Designing a minibinder against an archaeal DUF192 domain-containing protein

Target sequence: MKITKNNKLIADKVCDCKSWKSFFGLRFRAGFKPFNAFLIHMLPDSVLDSFFVHFNFTAVWLTAQGKVLKVEKCTPNHFYAQVKSQNLVLELPANNKAGIKIGDTLFFQTAK

Starting binder sequence: DDEDEEEMLDIIRELAEDGDRRALEMLLAIARRYIKLAEKSSSEESREQREALERIYQAVERYLSE

Folding the sequences together gives this model.
Amino acid sequence: MKITKNNKLIADKVCDCKSWKSFFGLRFRAGFKPFNAFLIHMLPDSVLDSFFVHFNFTAVWLTAQGKVLKVEKCTPNHFYAQVKSQNLVLELPANNKAGIKIGDTLFFQTAK
Amino acid sequence: DDEDEEEMLDIIRELAEDGDRRALEMLLAIARRYIKLAEKSSSEESREQREALERIYQAVERYLSE
């Protein structure tokens, strides 16, 4: 899966985390590899957490249409408040240079 | 898919073999919370997530009861 903003590549090896992959996400991992982003499919009223995550990351809350609602720098062992209309959370490396801002729209593409 | 499920079940097994009951108890609590949230929605996506979470919950609970 690839993710773009205004035709600019944000990530090209995205883990599309549905079902019980959405539960595990970054938990128990040494890092993002072999992926460079994780796309978490959220339950409507769920709260993002970083328990069992051992590194910092950037979280981007999205609508189902890919509109950016919130961007936050996340650290291990925290809860991060839900956002009205959240559907997806994009997790990026803490040192990403994507420049994603509230109000941006991201586009998702199947890699193959 | 089934390969990803097996990978995640292996993580749970390794925690159990290491005797890390606190990690298993935390996973159980998190899974239970998400199951309750998924029960509030009738969407097909929420139903699929709930079924997966129930399988995770049962796997963790089995090791905790041993």

All structures and binding effects described here are model predictions, and experiments might show something different.

1. What does Ala59Val, in the binder's third helix, do to the starting design? The predicted effect is positive, and the replacement is kept. Neither alanine nor valine makes a lasting contact with the target, so the interface does not explain the gain. The larger side chain may help the binder's own helices fit together.

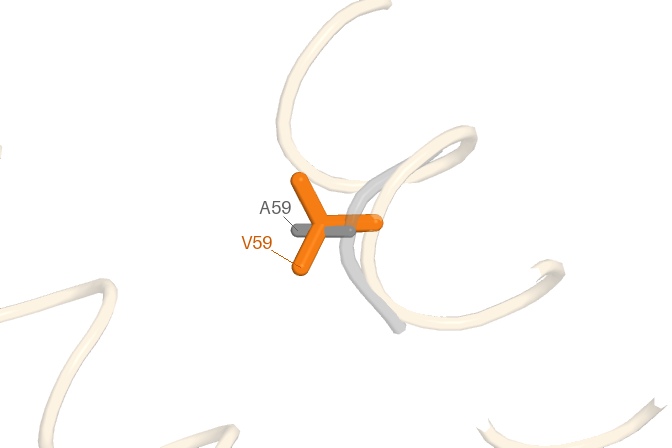
Ala59Val, with the old side chain in gray and the new in orange; target residues, blue in these close-ups, are too distant to be drawn here. Only one of the repeated predictions is pictured each time, with dashes for its possible hydrogen bonds; the description keeps to bonds found in a majority of the models.

2. How does Glu45Gln, in the third helix, compare with the best design so far? It scores about the same and is not kept. Glutamate forms a hydrogen bond with the target's His41, whereas the uncharged glutamine only brushes His41 and Met42. That bond apparently contributes little, perhaps because water can satisfy these polar groups just as well.

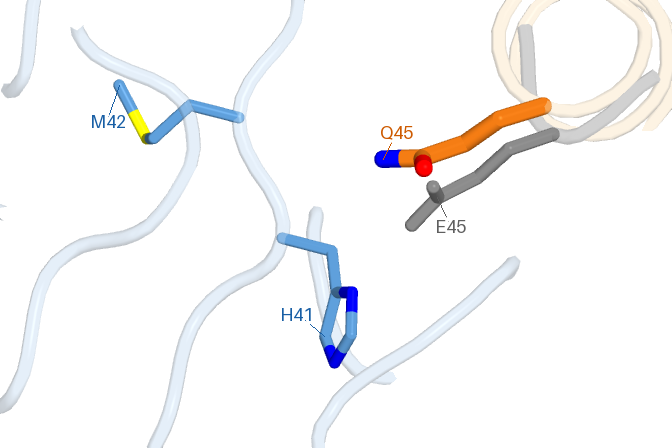
Glu45Gln with target His41 and Met42.

3. What follows from Leu15Phe in the first helix? The modelled interaction gets weaker, so leucine stays. Leucine rests against target Phe28, and phenylalanine reaches Phe52 as well. Elsewhere, binder Ile30 and Leu37 pick up target Phe51 and Leu43, respectively, but binder Met26 loses Phe51, and binder Arg55 and Ile56 lose target Trp20. The rigid ring may make its extra contact at the cost of the surrounding fit.

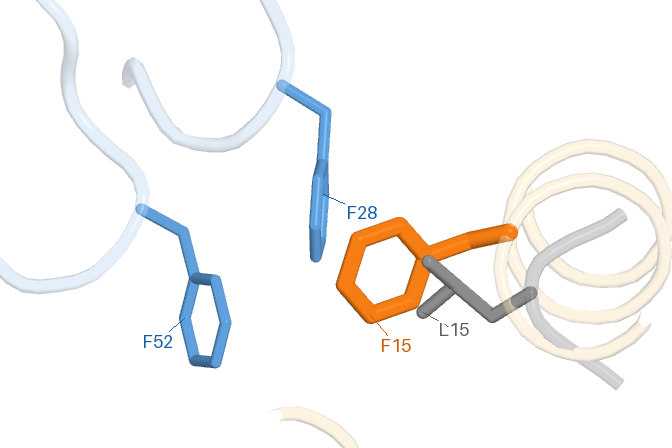
Leu15Phe with target Phe28 and Phe52.

4. How does the mutant Leu37Ile/Glu45Asp/Ser46Ala fare? It scores above the best design so far, and all three replacements are carried forward. In the second helix, Ile37 keeps leucine's contacts with the target's loop residues Asp45 and Ser46. In the third, the binder's shorter Asp45 gives up the hydrogen bond to target His41, while Ala46 settles against target Leu43, which serine only grazed. Binder Ile30 gains target Phe51 and binder Tyr34 gains Val47, although some contacts with target Leu43 and Trp20 disappear. A methyl group plausibly suits Leu43 better than a hydroxyl does, but no single replacement can be credited.

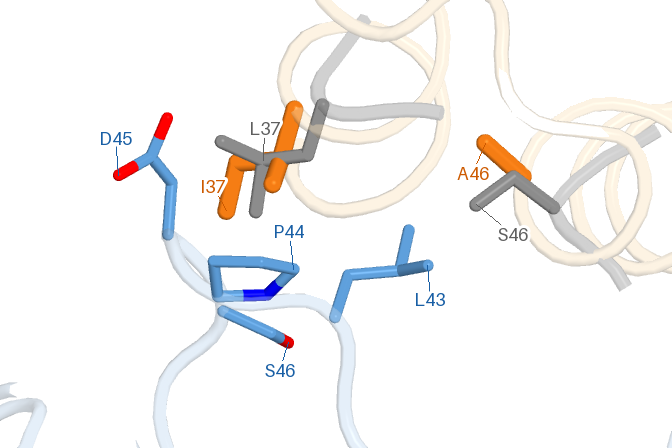
Leu37Ile and Ser46Ala with target Leu43, Pro44, Asp45 and Ser46.

5. What is the effect of Ile11Tyr in the first helix? The predicted effect is negative, and isoleucine is retained. Isoleucine touches both Phe24 and Phe28 of the target, while tyrosine touches only Phe28. A compact, branched side chain seems to fit beside these rings better than a long, flat one with a polar tip.

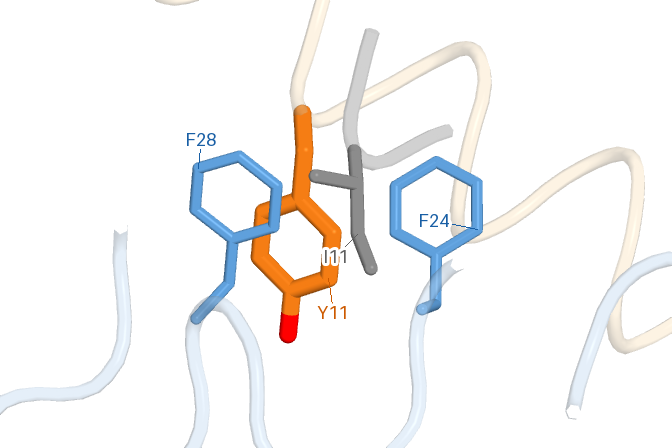
Ile11Tyr with target Phe24 and Phe28.

6. What happens with Ala52Val in the third helix? The modelled interaction gets stronger, and valine joins the design. Alanine lies against target Ser19 alone, whereas valine also reaches Trp20. Covering part of the tryptophan ring with a small hydrophobic group probably outweighs the accompanying losses, in which binder Ala31, Gln49 and Ile56 part from target Phe23, Leu43 and Phe24, respectively.

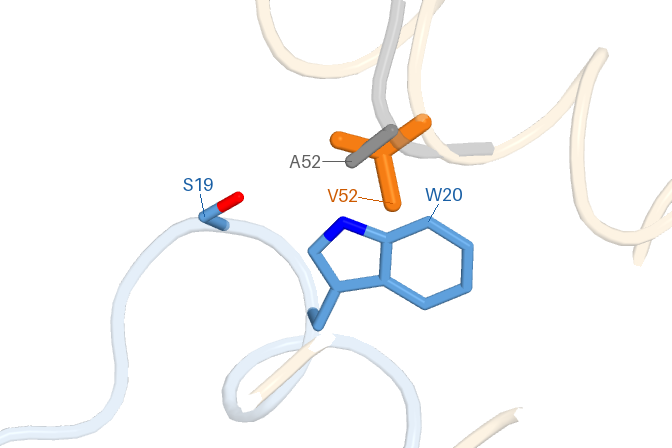
Ala52Val with target Ser19 and Trp20.

7. Where does Met8Val/Met26Leu/Ile30Leu/Gln49Thr, spanning all three helices, leave the design? Its predicted effect is positive, and the whole set is kept. Leu26 preserves methionine's contacts with target Phe51 and Phe52, and Leu30 adds target Phe79 to the Phe23, Phe51 and Phe52 that isoleucine touched. Thr49 keeps glutamine's hydrogen bond to the target's Ser19 backbone, bonds to the Trp20 backbone too, and leans on that residue. Binder Tyr34 now bonds to target Ser22 in place of Gln49. Val8 retains target Phe24 but not Trp20, and binder Ile11 and Ile12 lose Phe24. Fuller coverage of the phenylalanines by Leu30 and backbone bonding by Thr49 are both plausible contributors, though neither is tested alone.

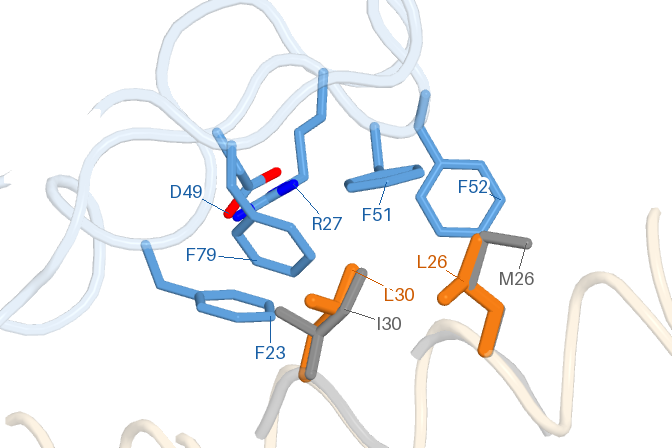
Ile30Leu and Met26Leu with target Phe23, Arg27, Asp49, Phe51, Phe52 and Phe79.

8. How does Leu53Phe, in the third helix, compare? It scores far below the best design so far and is dropped. Leucine sits against target Phe23 and Phe24. Phenylalanine keeps both and adds Trp20, but binder Thr49 loses its hydrogen bond to the target's Ser19 backbone. The ring may be too bulky for this space, nudging the helix out of its preferred position.

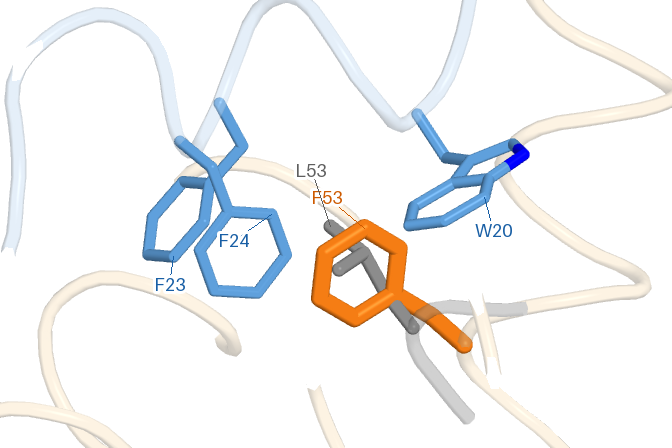
Leu53Phe with target Trp20, Phe23 and Phe24.

9. What comes of Val8Ala/Ala23Arg/Ala46Asp, with a replacement in each helix? The modelled interaction gets much weaker, and none is kept. Ala8 still meets target Phe24, Arg23 still meets target Phe52, and Asp46 sits closer to target Leu43 than alanine did. Binder Leu53 loses target Phe24, and contacts around target Ser19 rearrange. Placing charges against hydrophobic residues could be costly, as could shrinking position 8, but the mutant cannot separate these causes.

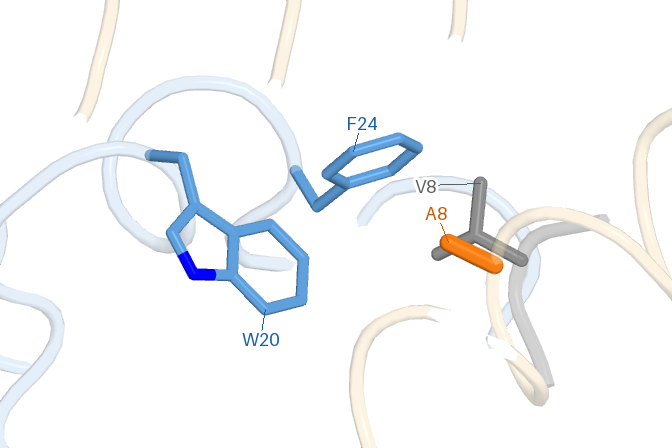
Val8Ala with target Trp20 and Phe24.

10. What does Leu53Ser do? The predicted effect is strongly negative, so leucine remains. Serine hardly reaches target Phe23 and leaves Phe24 altogether. Binder Leu27 and Leu30 also lose Phe23, and Leu30 loses target Phe51, despite new contacts from binder Val8, Ile11 and Ala46. A small polar residue probably leaves a gap among the hydrophobic side chains. Together with the phenylalanine result, this suggests that position 53 needs something close to leucine in size and shape.

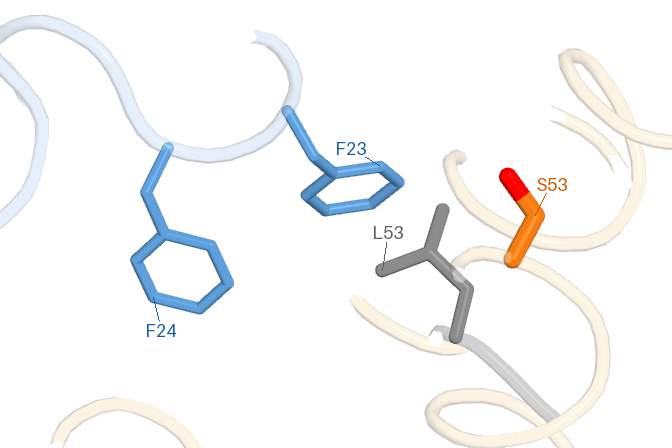
Leu53Ser with target Phe23 and Phe24.

11. How does Ile11Ser/Leu30Met/Ala46Leu perform? It scores well below the best design so far, by a large margin, and is set aside. Ser11 still touches target Phe28, though with less nonpolar surface than isoleucine offers. Met30 keeps target Phe23, Phe51 and Phe52 but misses Phe79, and Leu46 loses even alanine's light touch on target Leu43. Binder Thr49 still bonds to target Ser19, but no longer to its backbone. Thinner hydrophobic coverage may explain the decline, without singling out any replacement.

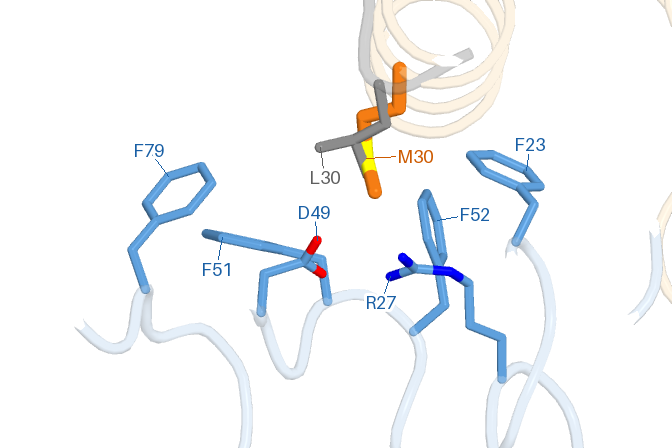
Leu30Met with target Phe23, Arg27, Asp49, Phe51, Phe52 and Phe79.

12. What results from Asp4Leu/Val8Arg/Leu26Val/Leu27Ile in the first two helices? The modelled interaction weakens sharply, and the mutant is discarded. Leu4 stays beside target Trp20 but cannot form aspartate's salt bridge with Lys21, and Arg8 brings a charge next to target Phe24. Val26 loses target Phe51, Ile27 loses target Phe23, and binder Leu53 loses Phe24. Valine and isoleucine branch close to the backbone and may lack leucine's reach here, although the first-helix changes could also be responsible.

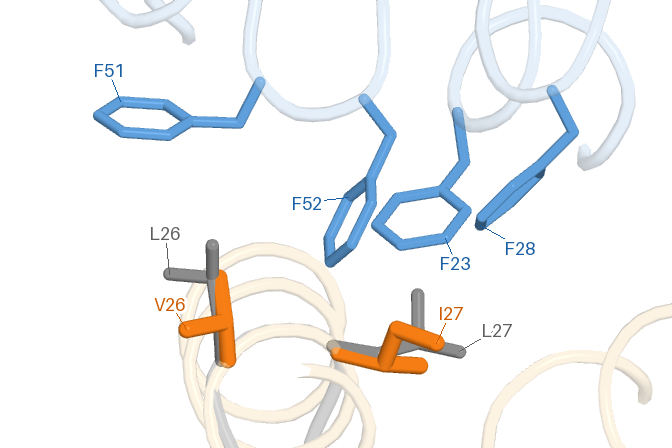
Leu27Ile and Leu26Val with target Phe23, Phe28, Phe51 and Phe52.

13. What is the outcome of Leu15Met/Ala31Leu/Glu39Gln, also in the first two helices? The modelled interaction gets stronger, and all three are carried forward. Leu15 has by now only a faint contact with target Phe28, and methionine makes it a firm one. Leu31 offers target Phe23 a larger hydrophobic side chain than alanine did, and binder Leu53 gains target Trp20. Position 39 stays clear of the target with either residue. Flexible methionine may adapt where phenylalanine could not, and leucine may fill spare room, but their shares of the gain are unknown.

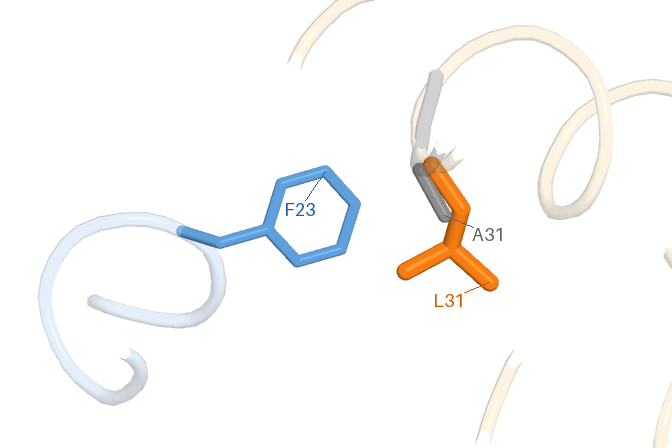
Ala31Leu with target Phe23.

14. How does Leu30Ser/Tyr34Met/Ala38Val/Leu53Met, in the second and third helices, fare? Its predicted effect is large and negative, so nothing is kept. Ser30 retains target Phe23 but loses Phe51, Phe52 and Phe79. Met34 lacks tyrosine's hydrogen bond to target Ser22 and its contact with Leu43, and Met53 loses target Trp20 and Phe24. Val38, like alanine, only skims Leu43. With positions 30, 34 and 53 each reduced to touching Phe23, the combined loss of coverage is the likely cause.

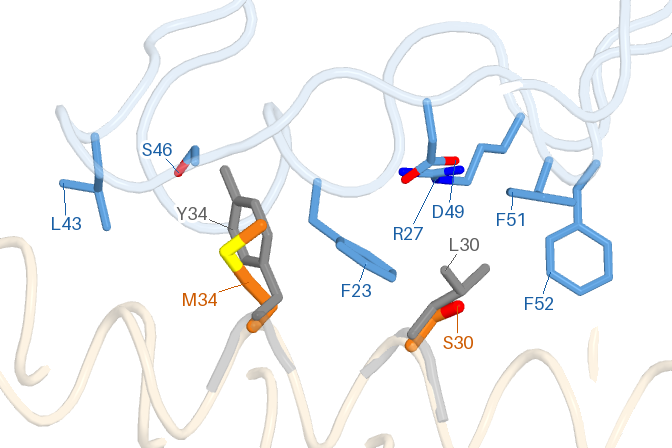
Leu30Ser and Tyr34Met with target Phe23, Arg27, Leu43, Ser46, Asp49, Phe51 and Phe52.

15. What does Met15Ala/Ala23Leu/Leu31Trp/Val52Leu do? It scores far below the best design so far and is not adopted. Ala15 no longer reaches target Phe28, and Trp31, despite its size, loses target Phe23. Leu23 and Leu52 keep their predecessors' contacts with target Phe52 and Trp20, respectively. The binder sits differently on the target: its Leu26 loses Phe51, and its Tyr34 loses Ser22 and Leu43. Enlarging several interface side chains while shortening another may have spoiled the fit.

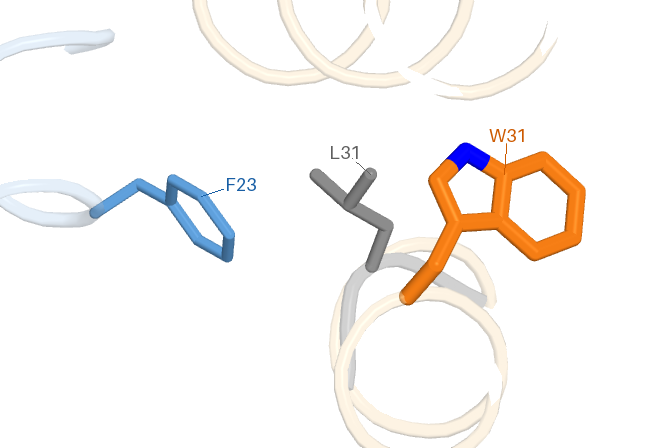
Leu31Trp with target Phe23.

16. What changes with Asp1Met/Asp4Ala/Glu54Gly? The predicted effect is about neutral, and the replacements are not kept. At the binder's N-terminus, Met1 loses aspartate's slight contact with target Trp20 and Lys21, while position 54 stays off the target either way. Ala4 still touches Trp20 but gives up the salt bridge to Lys21, which binder Asp2 takes over. A neighbouring acid thus seems able to compensate, or else the bridge matters little.

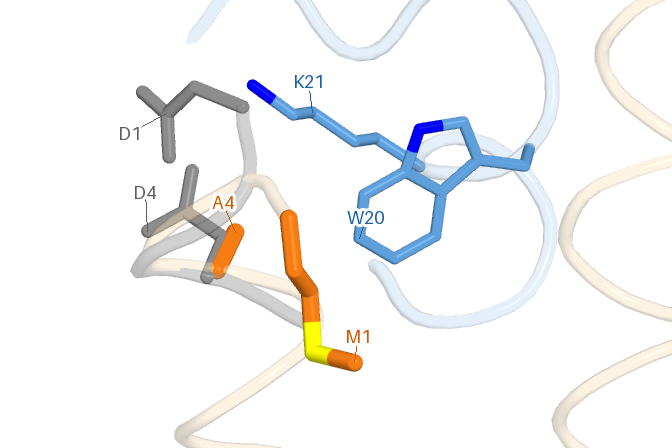
Asp4Ala and Asp1Met with target Trp20 and Lys21.

The best design overall is mutant 13, which accumulates the replacements of mutants 1, 4, 6, 7 and 13. It scores far above the starting design, and its interface is predicted with confidence.

Final binder sequence: DDEDEEEVLDIIREMAEDGDRRALELLLALLRRYIKIAQKSSSEDARETREVLERIYQVVERYLSE

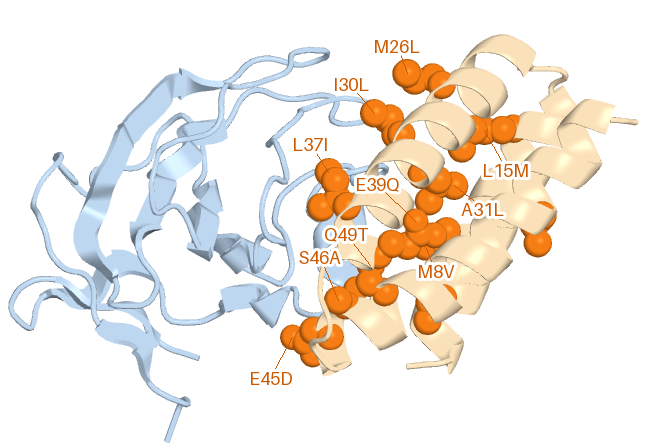
The final complex, with the target in pale blue, the binder in pale orange and side chains that differ from the start as orange spheres.

The predictions favor a binder that covers the target's aromatic residues with medium-sized aliphatic side chains. Binder Leu26, Leu27, Leu30 and Leu31 together cover target Phe23, Phe28, Phe51, Phe52 and Phe79, with Ala23 beside Phe52. Binder Val8, Ile11 and Met15 meet target Phe24 and Phe28, while Val52, Leu53 and Ile56 cover target Trp20, Phe23 and Phe24. Single replacements support leucine at 53, valine over alanine at 52 and isoleucine over tyrosine at 11, as well as valine at 59, away from the interface. Most other preferences rest on grouped changes.

Around this core, the favored design has binder Tyr34 hydrogen bonding to target Ser22, Thr49 bonding to the target's Ser19 and Trp20 backbone, Ile37 against the target loop around Leu43, and an N-terminal acid near target Lys21. The hydrogen bond to target His41 appears dispensable. The predictions argue against aromatic rings at binder positions 11, 15 and 53, against serine at 53 and, less certainly, against charged or small polar residues elsewhere on the hydrophobic face.